Researcher: The target is holo-[acyl-carrier-protein] synthase from Gammaproteobacteria: MISGIGTDLIYIERIDATWQRFGERFLKRLLSENEYRQFESRGRDVRYLAKRFAAKEAAAKALGVGIGARARLCEIEVLNNPLGKPELSFYGAAADTIREQGIVGSHIALTDESDLAQAFVVFER

The starting minibinder is: MIKAIKNRGAIALLGVELEILIDDLKNIGHVSEKDLEFFISLIKEVGELYVEVVKEEKKEEKENQ

Predicted structure:
């Protein structure tokens, strides 16, 4: 049963502006340790950051909470399975929120096109 | 010119910027006048955006009923 759906759309330039202003402090708040290593290995591509932000915001919307104490950005992790498909993982308060809502499955799609990044998240209960 | 979409995500991103500045204040123990002015401008921007986003969400809820 679908328990939540979320999407987010953001201009890549907007993410770049935050990154240029705050540098590593922004990256550490946005990315998990595993994502940070992947970001580094992929050449520090701003499109990676924009897609991660859109994904995490879409996940928070699908949970029905905002980014904050119940779900922080770095607690919502997007990496790839062995087939290369993006997958969500949750840690800390975000994991508690997932468990409290009885969520048993998640699905995510990511894209970037031109100057935009978009994500779509579905949760199952 | 930096484009922005006025949604919950935009509020969240401004919130991250505010949290970074708050941590800077805690770690440094003081703030320059310039940093204080920037901090105040972010608070105002978040407040204005939040009101706008809430108004649009309530309008959408009524249209879907």
């Amino acid at each position: 049963m679908i328990s939540g759906i979320g999407t987010d759309l953001i201009y890549i330039e907007r993410i770049d502006a935050t990154w240029q202003r705050f540098g590593e402090r922004f990256l550490k708040r946005l990315l998990s340790e595993n994502e940070y290593r992947q970001f580094e290995s992929r050449g520090r591509d701003v499109r990676y950051l924009a897609k991660r932000f859109a994904a995490k915001e879409a996940a928070a919307k699908a949970l029905g909470v905002g980014i904050g104490a119940r779900a922080r950005l770095c607690e919502i992790e997007v990496l790839n399975n062995p087939l290369g498909k993006p997958e969500l993982s949750f840690y800390g308060a975000a994991a508690d929120t997932i468990r409290e809502q009885g969520i048993v499955g998640s699905h995510i799609a990511l894209t970037d096109e031109s100057d935009l990044a978009q994500a779509f998240v579905v949760f199952e209960r | 010119m930096i484009k922005a979409i006025k949604n919950r995500g935009a509020i969240a991103l401004l919130g991250v910027e505010l949290e970074i500045l708050i941590d800077d204040l805690k770690n440094i123990g003081h703030v320059s006048e310039k940093d204080l002015e920037f901090f105040i401008s972010l608070i105002k921007e978040v407040g204005e955006l939040y009101v706008e986003v809430v108004k649009e969400e309530k309008k959408e809820e009524k249209e879907n009923q």

Modeller: The structures here are computed, so every effect on binding is a prediction rather than a measurement.

Researcher: Take binder mutations E17→L and F38→D. E17, in helix 1, salt-bridges target R14, hydrogen-bonds to T18 and touches F22. F38, in helix 2, lies against target R21 and F22. Is this variant predicted to be a stronger partner than the starting design?

Modeller: No, a weaker one, and it has no reliable pose. Leucine cannot make glutamate's polar bonds, and aspartate puts a charge where a ring met target F22. Either loss could be responsible.

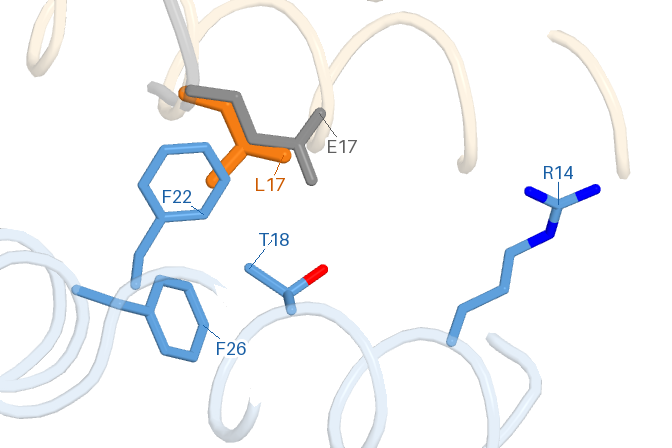
Binder E17→L beside target R14, T18, F22 and F26, with the old side chain gray, the new one orange and target residues blue. The close-ups each come from a single predicted structure, whose polar contacts are dashed; the text goes by what most predictions agree on, which may be fewer bonds.

Researcher: In helix 1, R8 grazes target E57 and K61, while E19 salt-bridges target R29 and R72. Would R8→Q with E19→R change predicted binding?

Modeller: Essentially no, so the starting design stays. Q8 hydrogen-bonds to target K61, while R19 loses both salt bridges and just rests against R29. The pose shifts, rearranging contacts near the binder's N-terminus, and gains may offset losses.

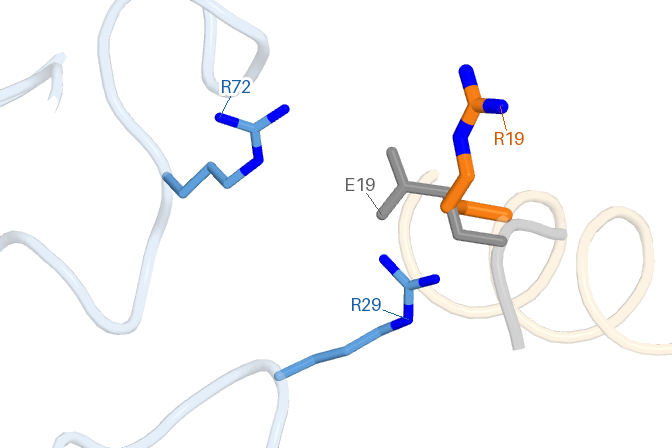
Binder E19→R with target R29 and R72.

Researcher: At the binder's tip, M1 brushes target E13, and I2 sits against E13 and R14. Would M1→K with I2→N make a stronger or weaker candidate?

Modeller: Much weaker, the prediction suggests, with no dependable placement. Both mutations replace hydrophobic side chains with polar ones, but such modest contacts don't readily explain so large a drop.

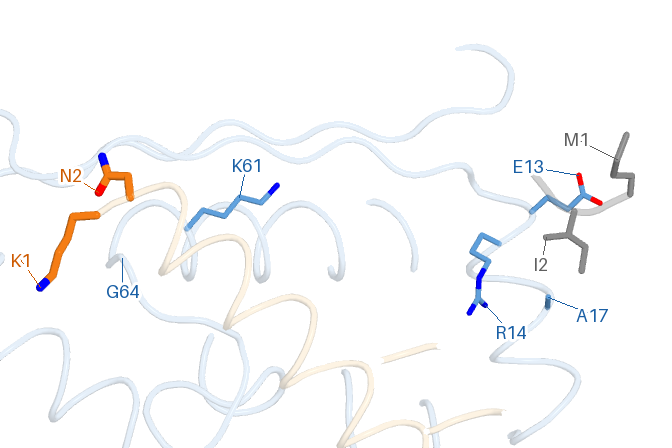
Binder M1→K and I2→N overlaid on the starting pose, near target E13, R14, A17, K61 and G64.

Researcher: Imagine changing only G9→N and I20→P in helix 1. G9 skims target D8, F53, E57 and K61, and I20 nestles among target F22, R25, F26 and R29. How would affinity compare?

Modeller: Predicted affinity is far lower, and the pose is uncertain. Proline lacks the backbone hydrogen a helix needs, so it probably distorts this segment as well as removing isoleucine's packing. Asparagine may also crowd the space at position 9.

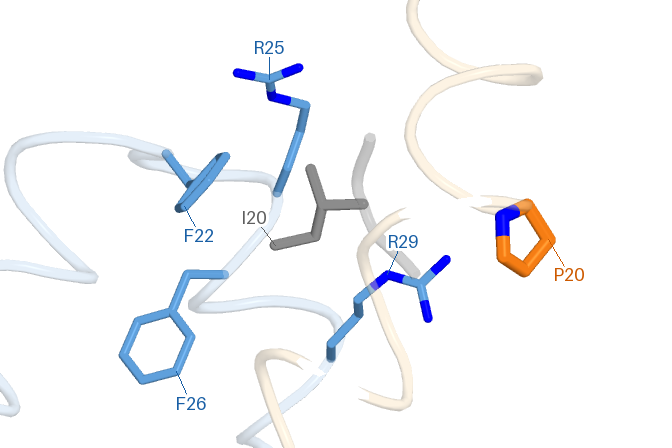
Binder I20→P overlaid on the starting pose, among target F22, R25, F26 and R29.

Researcher: Binder K6, in helix 1, has no consistent contact, while E17 meets target R14, T18 and F22. Does modelled binding survive K6→L with E17→M?

Modeller: Yes, and it improves, making this the running best. L6 lies along the target's strand at L9, I10 and Y11. M17 keeps T18 and F22 but gives up the salt bridge and hydrogen bond. The pose shifts, and binder K3 loses its salt bridge to target D115. Added hydrophobic packing plausibly outweighs those losses, though neither mutation can take sole credit.

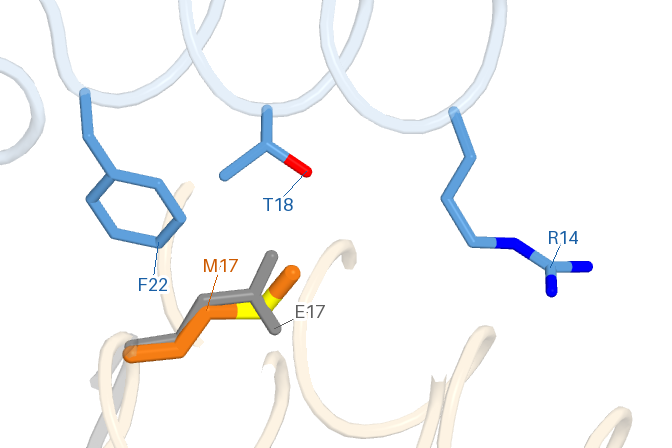
Binder E17→M with target R14, T18 and F22.

Researcher: In helix 2 of that design, K34 just reaches target R21. D35 salt-bridges target R21 and R25 and touches F22. With K34→R and D35→E, is the binder predicted to bind less well?

Modeller: Yes, far less well, with no trustworthy pose. Both charges are preserved, so geometry is the likelier cause. Glutamate's extra carbon may carry its charge out of position between the two target arginines.

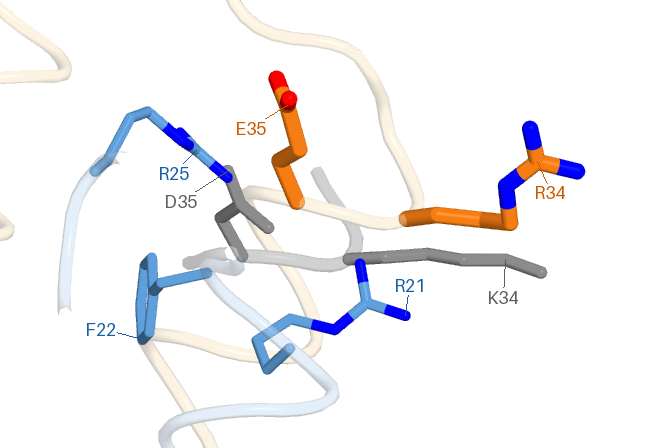
Binder K34→R and D35→E overlaid on the running best's pose, beside target R21, F22 and R25.

Researcher: Binder I5 rests on target D8 and L9, and M17 on target T18 and F22. Could I5→K with M17→A give the target a stronger partner?

Modeller: No, a much weaker one is predicted, without a settled pose. Lysine brings charge next to target L9, and alanine probably leaves a gap beside F22. Their effects can't be separated.

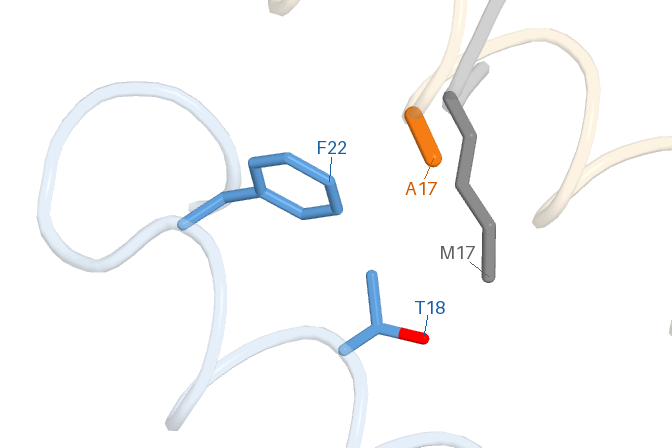
Binder M17→A with target T18 and F22.

Researcher: Binder R8 now sits near the like charge of target K61, and I20 still meets target F22, R25, F26 and R29. Would R8→N with I20→D bind any differently?

Modeller: Yes, far more weakly in the prediction, and no clear pose emerges. Since position 8 accepted glutamine earlier, I suspect D20. Despite the neighbouring arginines, pressing a carboxylate against two phenylalanines would cost it water and sacrifice hydrophobic packing.

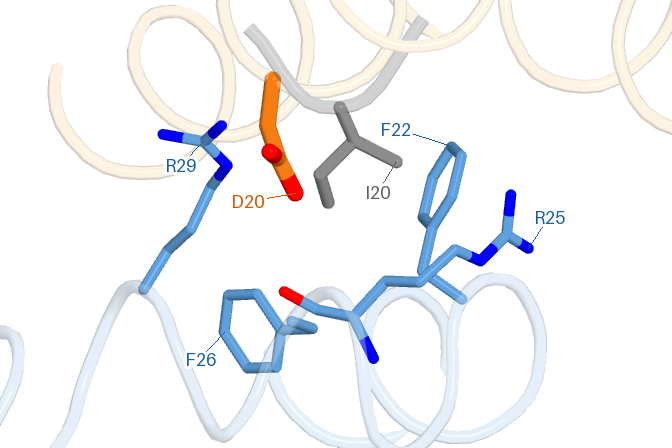
Binder I20→D overlaid on the running best's pose, among target F22, R25, F26 and R29.

Researcher: Binder G9 lightly touches target D8, I10 and F53, and A12 sits against target E57. Is G9→Y with A12→Y a stronger or weaker candidate?

Modeller: Far weaker, it seems from the model. Y9 hydrogen-bonds to target D8, K61 and the T7 backbone and reaches L9, while Y12 keeps E57. However, binder I5 loses target D8, and binder L42 loses target R14. Two large rings may keep the helix from seating closely, despite their new bonds.

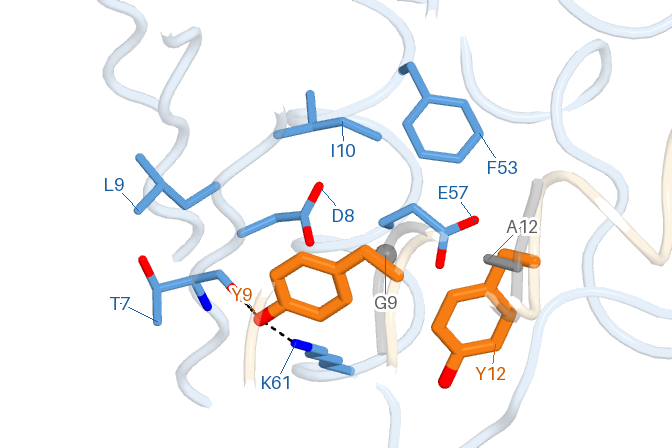
Binder G9→Y and A12→Y with target T7, D8, L9, I10, F53, E57 and K61.

Researcher: Neither N7 in helix 1 nor L49 in helix 2 has a lasting target contact. If the binder differs only by N7→L and L49→M, how does affinity compare?

Modeller: Predicted affinity is higher, and both mutations carry forward into the running best. L7 still has no regular contact, M49 only grazes target R14, and binder A10 loses its contact with R14. The contacts don't explain the gain. Leucine favors helices more than asparagine does, which might help.

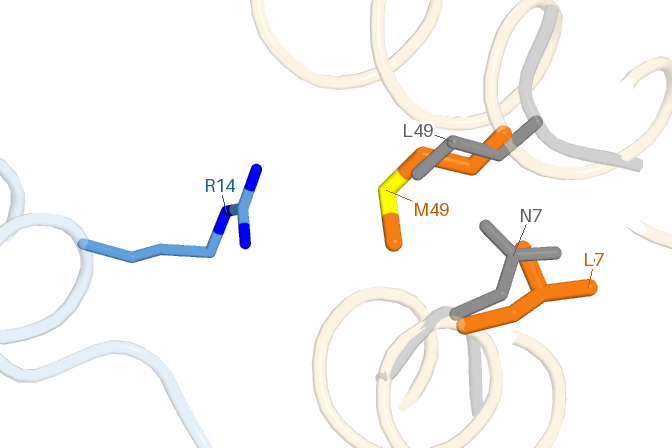
Binder N7→L and L49→M, with target R14.

Researcher: Binder D35 bridges target R21 and R25 beside F22, and F38 covers target A17, T18, R21 and F22. Does binding survive D35→E with F38→L intact?

Modeller: No, it is predicted to weaken sharply. E35 keeps target R25 and F22 but loses the R21 bridge, and L38 keeps only A17 and R21. Binder L21 picks up target F22, apparently without compensating. Both variants with E35 fare badly, suggesting that aspartate's length matters.

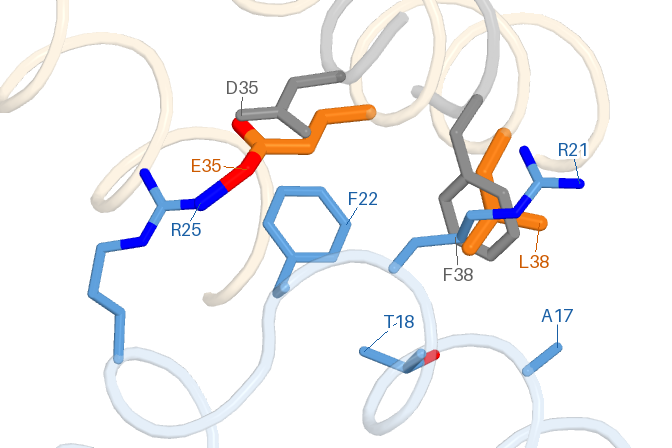
Binder D35→E and F38→L with target A17, T18, R21, F22 and R25.

Researcher: Consider I5→L and M17→K, where I5 contacts target D8 and L9, and M17 contacts target T18 and F22. Does this variant bind less well than the running best?

Modeller: Yes, much less well, as modelled. L5 touches target T7 instead of D8 and L9, so side-chain shape may matter there. K17 still reaches T18 and F22, but brings positive charge to an arginine-rich surface, which is probably unfavorable.

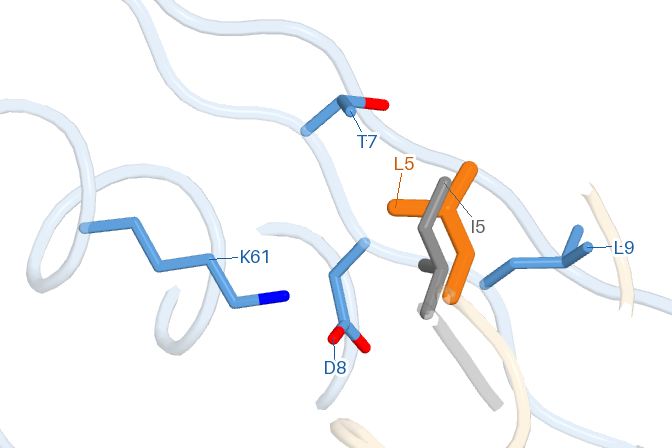
Binder I5→L with target T7, D8, L9 and K61.

Researcher: Binder R8 leans on target K61, and M17 on target T18 and F22. Does R8→D with M17→T offer a stronger partner?

Modeller: No, the prediction is for an equivalent one, so the running best stands. D8 of the binder forms a salt bridge with target K61, while T17 keeps F22 but loses T18. Better charge pairing may balance reduced packing. Methionine is evidently not the only workable residue at 17.

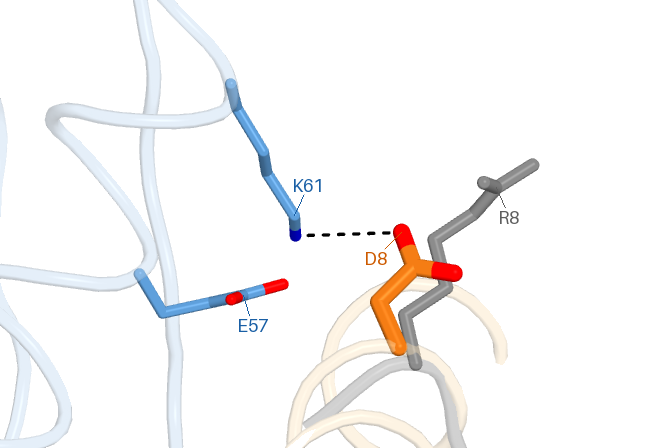
Binder R8→D with target E57 and K61.

Researcher: Binder L6 lies on target L9, I10 and Y11, and K34 hardly reaches target R21. Would L6→K with K34→D alter binding?

Modeller: Yes, it is expected to weaken. K6 touches target L9, Y11 and L116 and hydrogen-bonds to Y11, but loses I10. D34 remains marginal to R21. That fits a preference for leucine on this hydrophobic strand, although the reversion isn't isolated.

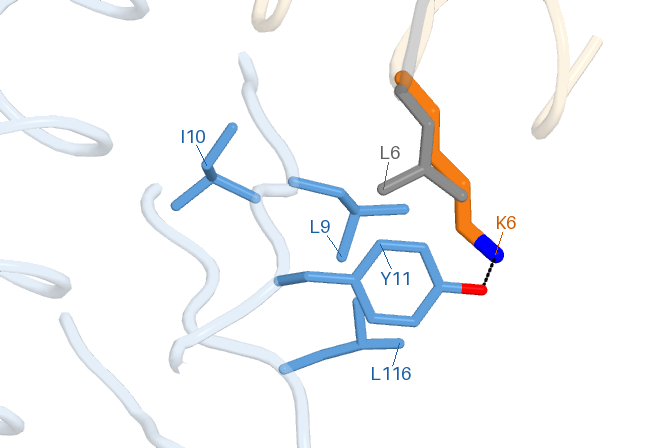
Binder L6→K with target L9, I10, Y11 and L116.

Researcher: M17 meets target T18 and F22, while E45, in helix 2, salt-bridges target R14. Would M17→K with E45→N be a stronger or weaker candidate?

Modeller: Much weaker, by the prediction, with no convincing pose. The pair adds a positive charge and removes a negative one near target R14, which probably worsens the charge match. Both K17 variants do poorly, though each carries another mutation.

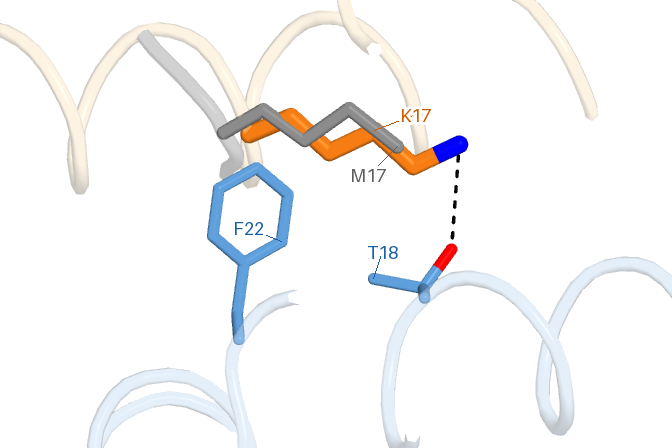
Binder M17→K with target T18 and F22.

Researcher: Binder E19 pairs with target R29 and R72, and F38 spans target A17, T18, R21 and F22. With only E19→K and F38→L, how would affinity compare?

Modeller: Predicted affinity is lower. K19 touches target R29 but loses both salt bridges, L38 loses target T18, and binder K34 sits close to the like-charged target R21. Since R19 was tolerated in an earlier pair, the smaller side chain at 38 may contribute to the drop.

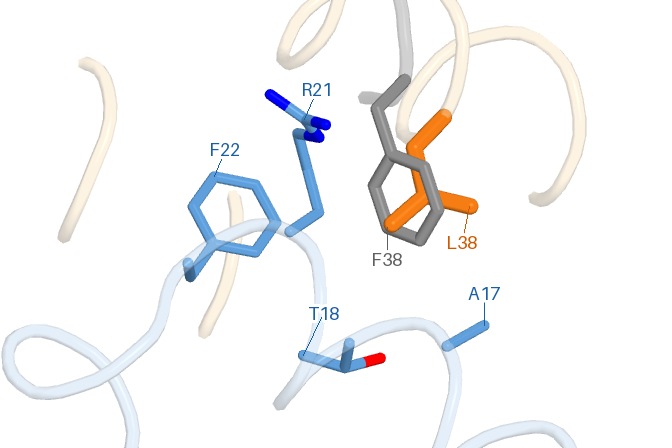
Binder F38→L with target A17, T18, R21 and F22.

Researcher: Which design is best overall?

Modeller: The one carrying K6→L, N7→L, E17→M and L49→M. It is predicted to bind far better than the start, with a confidently modelled interface: MIKAILLRGAIALLGVMLEILIDDLKNIGHVSEKDLEFFISLIKEVGEMYVEVVKEEKKEEKENQ

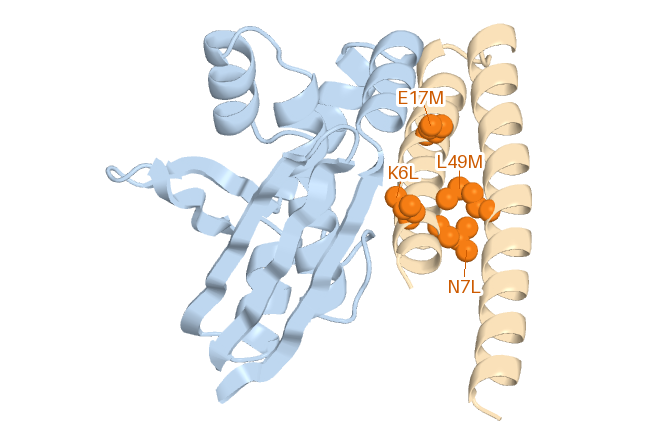
The final complex, with the target pale blue, the binder pale orange and the side chains that differ from the start as orange spheres.

Researcher: What does this target want from a binder?

Modeller: The predictions favor hydrophobic packing edged by acidic residues. Binder I5 and L6 cover the target strand from D8 to Y11. Binder L13, V16, M17, I20 and F38 cover the helical patch around target T18, F22 and F26. Position 17 appears to suit methionine or threonine, and 38 an aromatic ring.

Around them, binder D35 pairs with target R21 and R25, D24 with R25, D23 with R29, E45 with R14, and E19 with R29 and R72. Positions 8 and 19 seem more forgiving, while L13, V16, D23 and D24 are supported only by their contacts.

Because every mutation came in a pair, individual preferences remain inferences. The predictions favor keeping positions 9 and 12 small, and avoiding lysine at 17, proline or aspartate at 20, and glutamate at 35.